# Fitting a minibinder to a haloacid dehalogenase-like hydrolase

This site mixes two kinds of chemistry. Aromatic and aliphatic side chains on the target's helices lie close to lysines and aspartates, so a binder must cover a greasy surface while accommodating the charges around it. The target is a haloacid dehalogenase-like hydrolase from Bacillota, possibly a single domain, and the binder is a 73-residue helical minibinder.

Target sequence: MNVYDFDKTIYDGDSSVDFYKYCLKNQLGLMKHWPKQTKAMFDYKRGKITKTEMKTIFYEYMADIDNLNKVITDFWNENRKKLKPWYLEQRRDDDVIVSASPEFFLKPICDELNIHLIGSVVDPRNGKNLRPNCYGAEKVKRFEEKFDLKDMEEFYSDSYSDDPLAQYATKSFLVKGNELLDW

Starting design: MSREDEELWAALRELALRYIRITARRPSTDEEIRLRRRTAEAVARGDNAELHRAKTRYLRVYGRDQRRLRARQ

Here is the predicted structure of the unmutated complex.
């Protein structure tokens, strides 16, 4: 099967950032999370907290969203157009997405595409990662829980941070916008 | 800084500008005006540390002034 990252790979941009902007446009009161969000980003950059801890703090805003599942559905209704045409043309039902984004957030769009999803396991009620962030070497562990690494044909990602998983593919591609480059 | 981190900062800068625009719809105190200018200047320079300091203080001052306005009903 073929394996893909989601953001900046098959989706034009960062869907979690797009979702944050979408939520703030529709519920400005979420701006109250801003001081805590920016402090968490600085604390992470200075080495005081992990990336998982920073993302947990950043995503706490989701607890204040009324009817989060509906808001996510509405978001994907507006943003599915940002799925890249080159992916839609080669998409197969046995494709696997492996993403650092929360599974609950990506599930509606992956279900619509009828493809497999491996993402960060996040409690939507508080933004807490229930497992390590699905990033880098953790993607290999998460993939092996459901699939055989030997069955990986092509791998696609926009970032060499995915090198731990990309090494197992028959062929890996670096995605830059709509260009597919050799890894 | 990772690409994801830079995109989060870009989003926070964009939202800072939206927030100061929306909260300027009523007559402002001098402190609110100074903090909005300080925030906008931090965005223009790409100074994330100053943005964090300026907007955090602006949120506090704006919230205080809103409570004072409601108490005068």
């Amino acid at each position: 099967m073929n394996v893909y990252d989601f953001d900046k790979t098959i989706y034009d941009g960062d869907s979690s950032v797009d979702f944050y902007k979408y939520c703030l446009k529709n519920q400005l009161g979420l701006m109250k999370h801003w001081p805590k969000q920016t402090k968490a980003m600085f604390d992470y950059k200075r080495g005081k907290i992990t990336k998982t801890e920073m993302k947990t703090i950043f995503y706490e805003y989701m607890a204040d969203i009324d009817n989060l599942n509906k808001v996510i559905t509405d978001f994907w209704n507006e943003n599915r157009k940002k799925l890249k045409p080159w992916y839609l043309e080669q998409r197969r039902d046995d494709d696997v997405i492996v993403s650092a984004s929360p599974e609950f957030f990506l599930k509606p769009i992956c279900d619509e595409l009828n493809i497999h999803l491996i993402g960060s396991v996040v409690d939507p009620r508080n933004g807490k990662n229930l497992r390590p962030n699905c990033y880098g070497a953790e993607k290999v562990k998460r993939f092996e829980e459901k699939f055989d690494l030997k069955d990986m044909e092509e791998f696609y990602s926009d970032s060499y941070s995915d090198d731990p998983l990309a090494q197992y593919a028959t062929k890996s591609f670096l995605v830059k916008g709509n260009e597919l480059l050799d890894w | 800084m990772s690409r994801e981190d830079e995109e989060l900062w870009a989003a926070l800068r964009e939202l800072a500008l939206r927030y100061i625009r929306i909260t300027a719809r009523r007559p402002s105190t001098d402190e609110e005006i100074r903090l909005r200018r300080r925030t906008a200047e931090a965005v223009a320079r790409g100074d994330n540390a100053e943005l964090h300091r300026a907007k955090t203080r602006y949120l506090r001052v704006y919230g205080r002034d809103q409570r004072r306005l409601r108490a005068r009903q």

All structures and binding outcomes here are computer predictions, not measurements. The binder initially meets the target through helices 1 and 3. Each step makes substitutions in the running best and is compared with it.

## Step 1: L12F and R18F

Q: What do two phenylalanines in helix 1 do?

A: They are predicted to strengthen binding greatly, and both carry forward. Binder Leu12 touches target Tyr20 and Phe58, whereas Phe12 reaches Trp34, Gln37, Thr38, Met41 and Phe58. Binder Phe18 adds target Lys21 and Leu24 to arginine's contact with Lys25. One ring may fill a hollow better while the other removes a positive charge beside lysines, but their contributions cannot be separated.

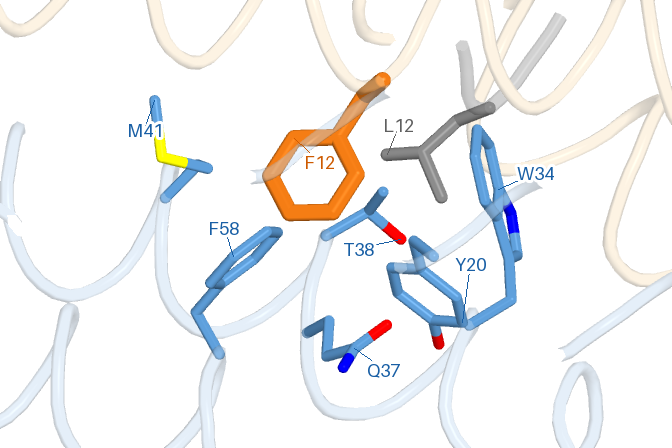
L12F beside target Trp34, Met41 and Phe58, with the old side chain gray, the new one orange and target residues blue. Here and below, any dashes link polar atoms that lie close in one sampled model; the text follows the consensus of the predictions, so the two can differ.

## Step 2: N48L and L59I

Q: How do these aliphatic substitutions in helix 3 fare?

A: The calculation disfavors them. Binder Leu48 packs against target Met41, Phe42 and Lys45, where asparagine only grazes Phe42. However, binder Ile59 loses target Met31, and binder Trp9 loses target Thr38 and Met41. The new packing may come at the expense of the old.

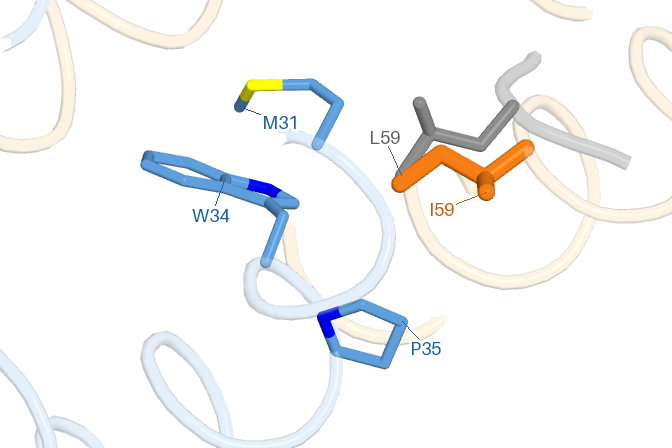
L59I with target Met31, Trp34 and Pro35.

## Step 3: L8I and L15N

Q: What follows from replacing two helix 1 leucines?

A: Predicted binding weakens sharply. Binder Ile8 keeps target Met41 but loses Met54 and Lys55. Binder Leu15 rests on target Val17 and Tyr20, while polar Asn15 only brushes Tyr20 and Lys21. Thinner nonpolar coverage is a likely cause.

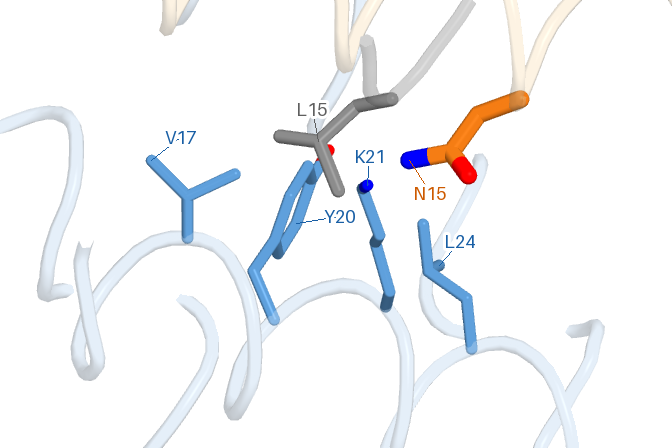
L15N with target Val17, Tyr20, Lys21 and Leu24.

## Step 4: E14P and L15Q

Q: Can helix 1 take proline and glutamine here?

A: The pair is strongly disfavored by the calculation, which finds no reliable pose. Proline removes binder Glu14's salt bridge to target Lys21 and may distort the helix, while glutamine makes a nonpolar contact position polar.

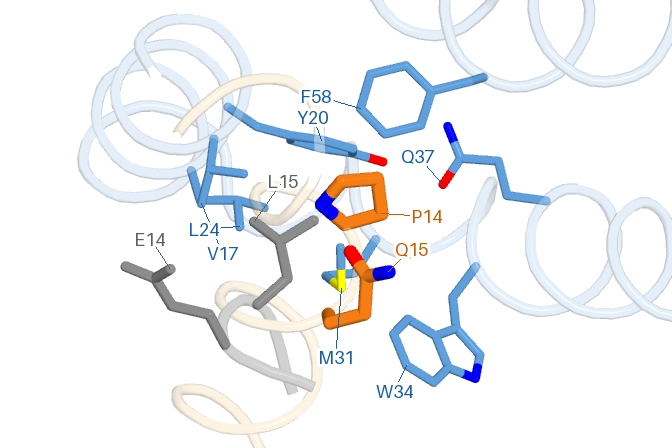
L15Q and E14P laid onto the earlier pose, near target Val17, Tyr20 and Leu24.

## Step 5: E4S and L8Y

Q: What happens with serine and tyrosine early in helix 1?

A: Binding is predicted to strengthen, making this the running best. Binder Ser4 gives up glutamate's salt bridges to target Lys51 and Lys55, and Tyr8 touches the same target residues as leucine: Met41, Met54 and Lys55. Binder Arg3 gains a salt bridge to target Asp14 and a hydrogen bond to Ser16. These bonds or the broader ring may help, though the contacts do not settle it.

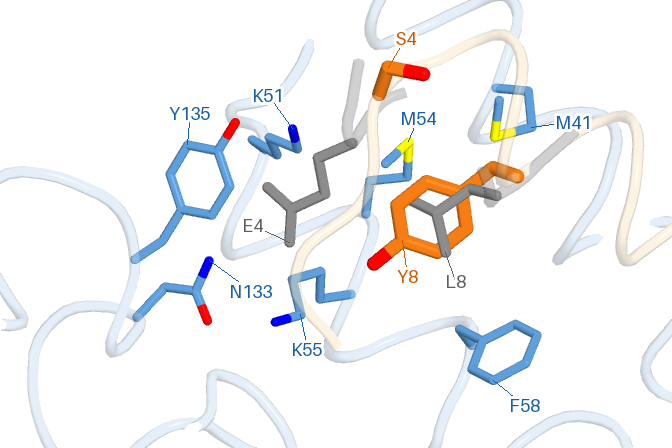
L8Y and E4S with target Met41, Lys51, Met54 and Lys55.

## Step 6: N48S, A49R and H52K

Q: How does a more positive helix 3 fare?

A: The calculation disfavors it heavily, leaving the pose uncertain. In the running best, binder Asn48 and Ala49 lie by target Phe42, and His52 packs on target Pro35, Thr38, Lys39 and Phe42, hydrogen-bonding to Thr38. Long cations may crowd this patch or repel Lys39.

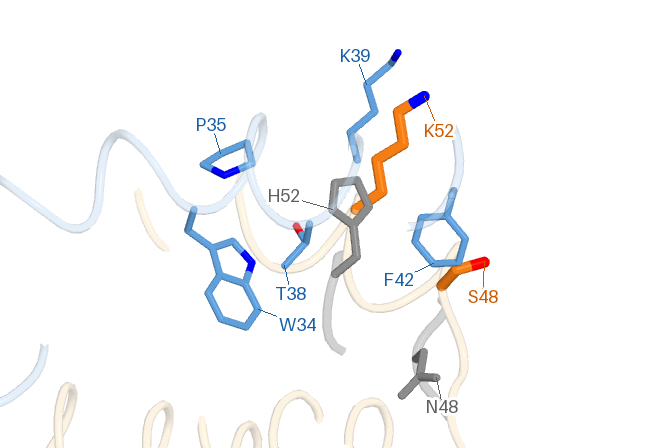
H52K and N48S laid onto the earlier pose, near target Thr38, Lys39 and Phe42.

## Step 7: Y8M and Y62F

Q: What does replacing two tyrosines change?

A: Predicted binding stays about level, so the running best stands. Binder Met8 keeps tyrosine's contacts and adds target Phe58, suggesting that an aromatic ring is optional here. Binder Tyr62 only skims target Leu28, and Phe62 makes no lasting contact.

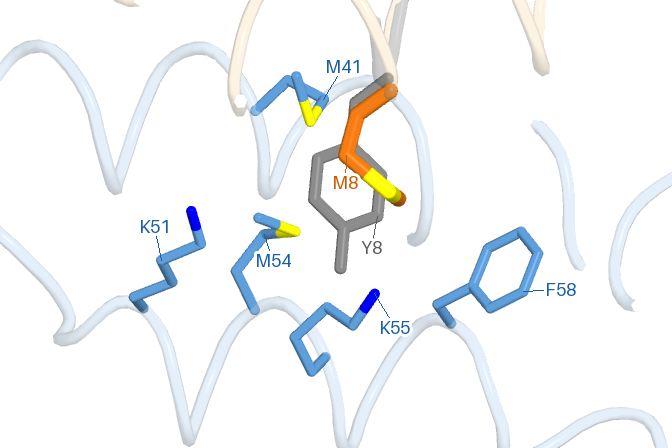
Y8M with target Met41, Met54, Lys55 and Phe58.

## Step 8: S2T, Y8H and L15I

Q: How does this trio compare?

A: The calculation has no real preference, and nothing carries forward. Binder Thr2, like serine, touches target Tyr135. Binder His8 keeps target Met41 and Met54 but loses Lys55, while Ile15 keeps target Tyr20 and trades Val17 for Met31. Much of the packing survives, which probably explains the tolerance.

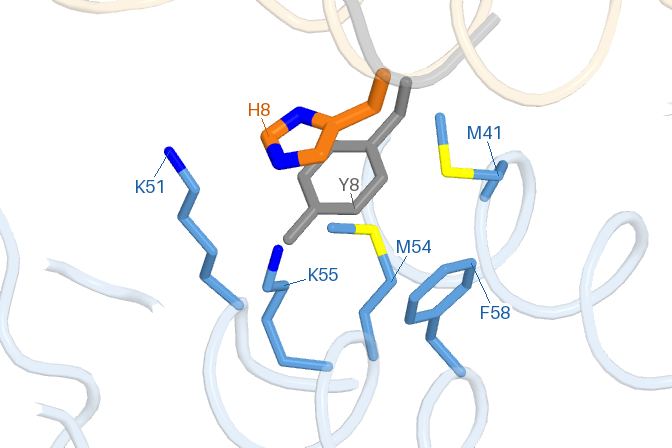
Y8H with target Met41, Met54 and Lys55.

## Step 9: R3H and F12N

Q: What do two smaller polar residues do in helix 1?

A: They are predicted to weaken binding severely. Binder His3 loses arginine's bonds to target Asp14, Ser16 and Lys51. Binder Asn12 retains only target Met41 from phenylalanine's broad footprint, and the pose shifts. Vacating that hollow is a plausible cost, though Arg3 goes too.

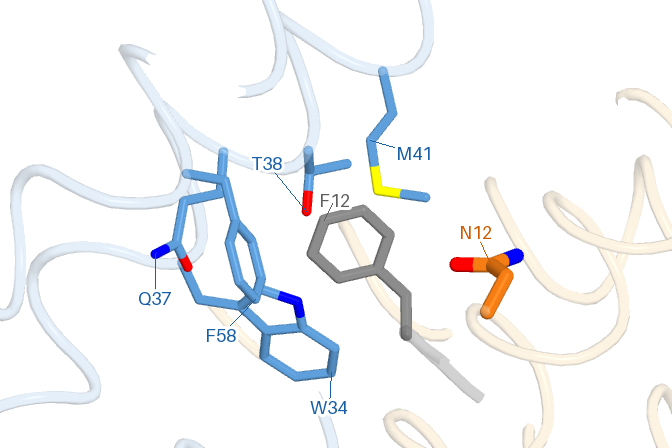
F12N with target Trp34, Gln37, Thr38, Met41 and Phe58.

## Step 10: M1D, R3W and L15F

Q: How do an acidic first residue and two aromatics fare?

A: The calculation strongly disfavors them. Binder Asp1 stays by target Ala100 and makes a backbone hydrogen bond with target Asp5. Binder Trp3 exchanges the bonds to target Asp14 and Ser16 for packing on Lys51 and Met54, and Phe15 adds target Lys21. The pose shifts and binder Tyr8 loses target Met54, so the bulk may be displacing the helix.

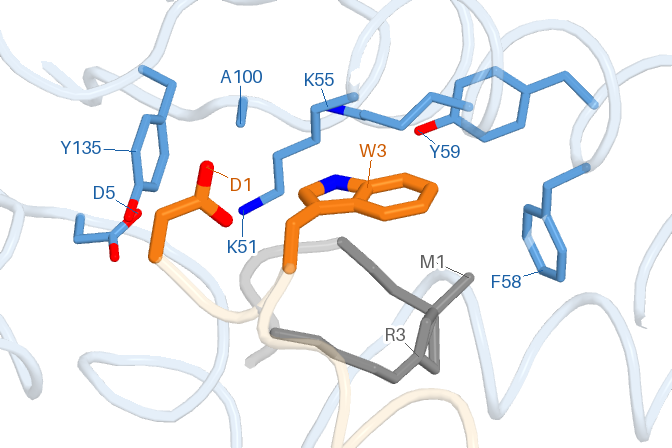
M1D and R3W near target Asp5, Lys51 and Ala100, with the old binder laid onto the new pose.

## Step 11: A11V and K55R

Q: What comes of two modest enlargements?

A: A large weakening of binding is predicted. Binder Val11 packs on target Val17 and Phe58, where alanine only grazes Val17, and binder Arg55 keeps lysine's contact with target Trp34. Binder Phe18 loses target Leu24, and binder Leu51 loses Trp34. Crowding is possible, but the contacts hardly explain so large a drop.

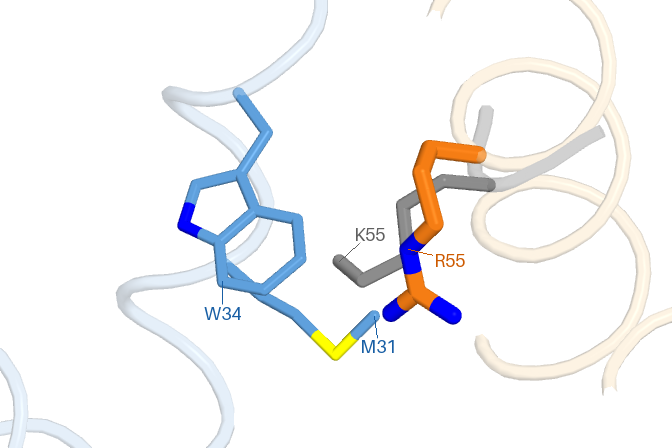
K55R with target Met31 and Trp34.

## Step 12: R3M, D5N and Y19I

Q: What if two charges and a ring leave helix 1?

A: The variant is heavily disfavored by the calculation. Binder Met3 touches target Asp14 but cannot form arginine's salt bridge. Binder Asn5 keeps target Tyr44 and hydrogen-bonds to Met41's backbone, while Ile19 keeps target Met31 and trades Leu28 for Leu24 and Trp34. No single cause stands out.

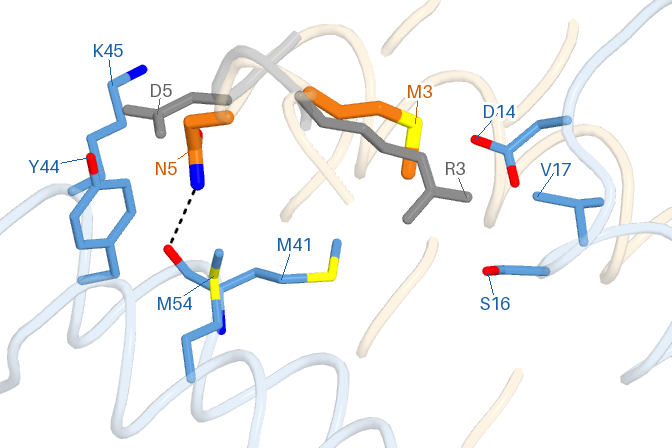
R3M and D5N with target Asp14, Ser16, Met41 and Tyr44.

## Step 13: E14P and Y19K

Q: How does proline fare when paired with lysine?

A: Predicted binding weakens greatly, with no dependable pose. Proline again threatens the helix and removes the salt bridge to target Lys21. Lysine puts a charge where binder Tyr19 covers target Leu28 and Met31, which may also hurt.

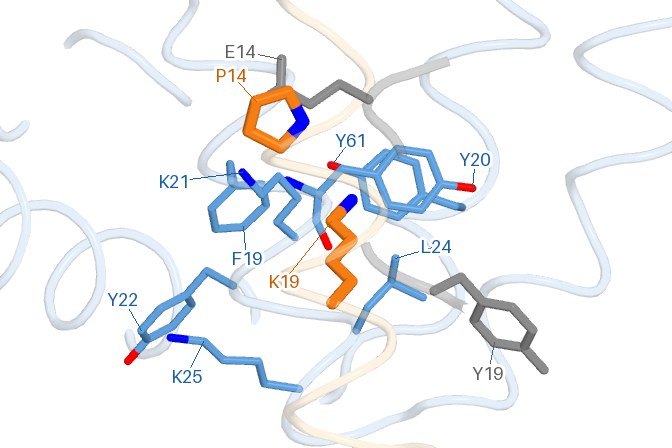
Y19K and E14P laid onto the earlier pose, near target Tyr20, Lys21, Leu24 and Lys25.

## Step 14: D5F and E14W

Q: What happens when aromatics replace two acids?

A: The calculation disfavors this by a wide margin. Binder Phe5 adds target Met41 and Lys45 to its Tyr44 contact. Binder Trp14 lies on target Lys21 and Lys25 but has no salt bridge to offer. Negative charge may suit this lysine-rich rim better than extra packing does.

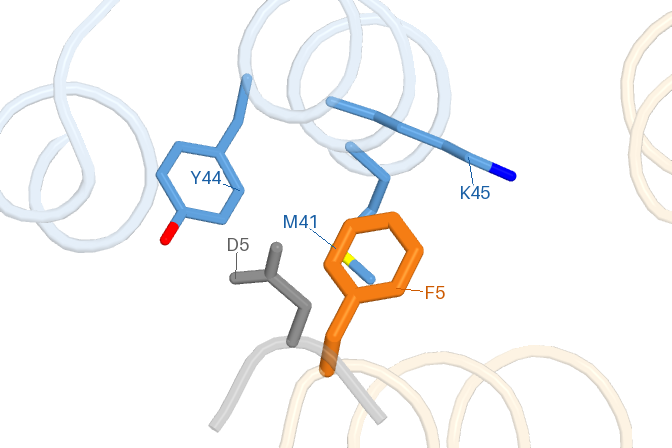
D5F with target Met41, Tyr44 and Lys45.

## Step 15: F12R, T23S and A49Q

Q: How do three more polar side chains fare?

A: They are predicted to weaken binding drastically, and no trustworthy pose emerges. Arginine would bring charge into binder Phe12's largely nonpolar seat, a likely problem. The other substitutions alter contacts with target Leu28 and Phe42, respectively, and may contribute.

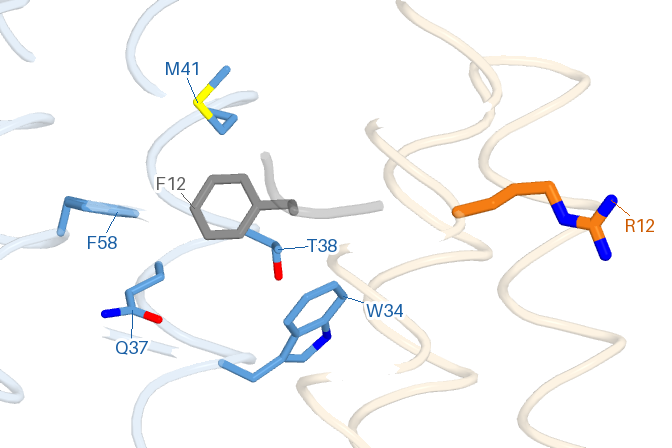
F12R laid onto the earlier pose, near target Trp34, Met41 and Phe58.

## Step 16: L15Y, A49S and H52R

Q: What results from changing both contact helices this way?

A: The calculation strongly disfavors the set and cannot place the binder with confidence. Binder Tyr15 may be too bulky beside target Val17 and Tyr20. Binder Ser49 adds polarity by target Phe42, and Arg52 replaces the histidine bonded to target Thr38.

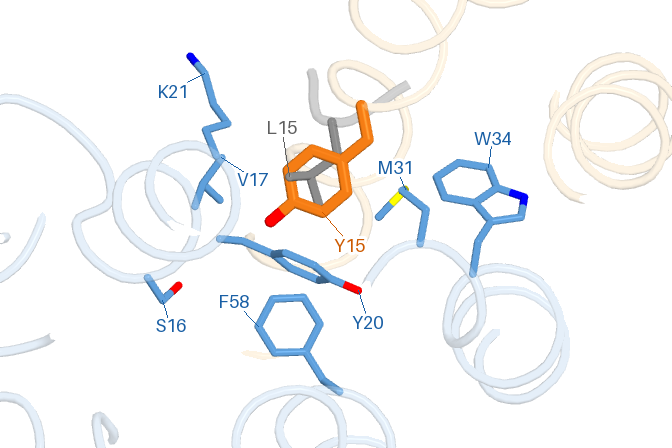
L15Y laid onto the earlier pose, near target Val17, Tyr20 and Met31.

## Step 17: A16S and K55E

Q: What do a hydroxyl and a charge reversal do?

A: Binding is predicted to weaken. Binder Ser16 largely loses alanine's packing on target Trp34, although binder Glu55 keeps its own and adds a hydrogen bond to that ring. The pose shifts, and binder Trp9 loses target Thr38. The new bond apparently does not repay the disturbance.

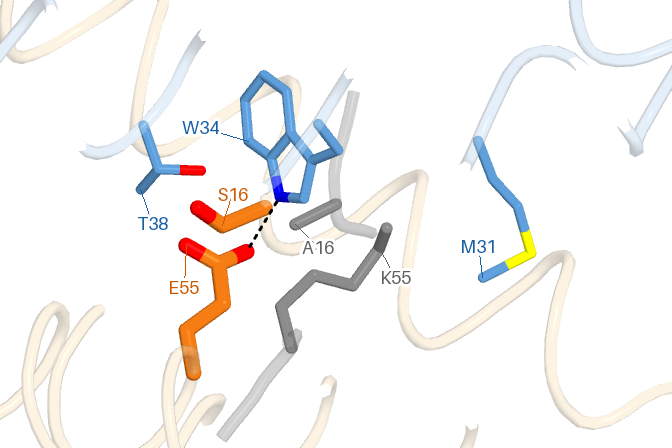
K55E and A16S with target Met31, Trp34 and Thr38.

## Step 18: S4E, L15V and I22R

Q: How does restoring glutamate alongside valine and arginine fare?

A: The calculation favors it, and all three substitutions carry forward. The pose shifts, and binder Glu4 regains salt bridges to target Lys51 and Lys55 as Arg3 loses its bonds to target Asp14 and Ser16. Binder Val15 leaves target Val17 but meets Tyr20, Lys21, Leu24 and Met31, while Arg22 keeps target Leu28 and loses Leu24. The smaller valine may let the helix settle, but no substitution is isolated.

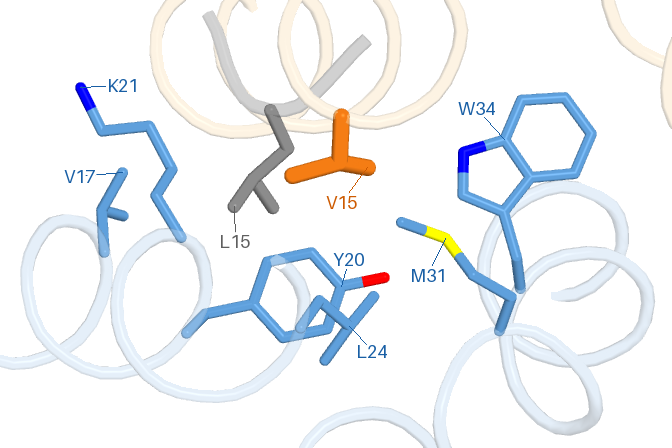
L15V with target Val17, Tyr20, Lys21, Leu24 and Met31.

## The final design

Step 18 gives the overall best, differing from the start by L8Y, L12F, L15V, R18F and I22R. Its interface is modelled with confidence, and its predicted binding is far stronger than the starting design's.

Final design: MSREDEEYWAAFREVALFYIRRTARRPSTDEEIRLRRRTAEAVARGDNAELHRAKTRYLRVYGRDQRRLRARQ

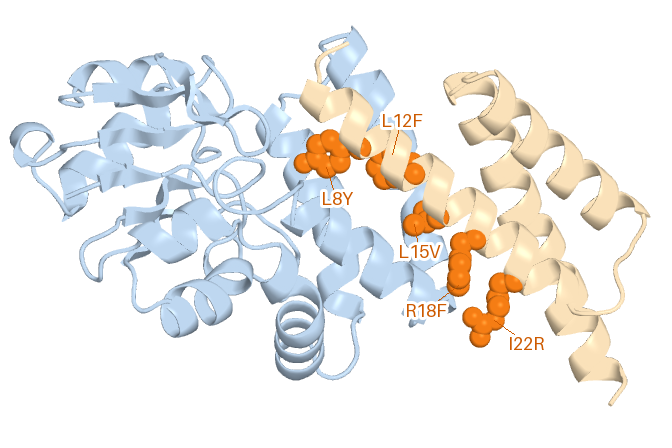
The final complex, with the target pale blue, the binder pale orange and side chains that differ from the start as orange spheres.

## What this target wants

These preferences are inferred from grouped substitutions. The predictions favor a nonpolar stripe along binder helix 1: Phe12 among target Tyr20, Trp34, Met41 and Phe58, Trp9 on target Thr38, Met41 and Phe42, and Phe18 by target Lys25 and Leu28. Binder position 8 accepts tyrosine, methionine or histidine against target Met41 and Met54. Position 15 suits valine, leucine or isoleucine, and positions 11 and 16 appear best left as alanine.

At the rim, they favor keeping binder Glu14 by target Lys21 and Lys25. Binder Glu4 pairs with target Lys51 and Lys55 in the final design, though step 5 suggests it is dispensable. On helix 3, they favor retaining His52 against target Thr38 and Phe42, with Ala49 nearby and Lys55 and Leu59 around target Trp34 and Pro35.

The calculation disfavors variants with polar residues at binder position 12, amides or aromatics at 15, proline at 14, or long cations at 52. Added bulk and new contacts alone do not reliably strengthen predicted binding.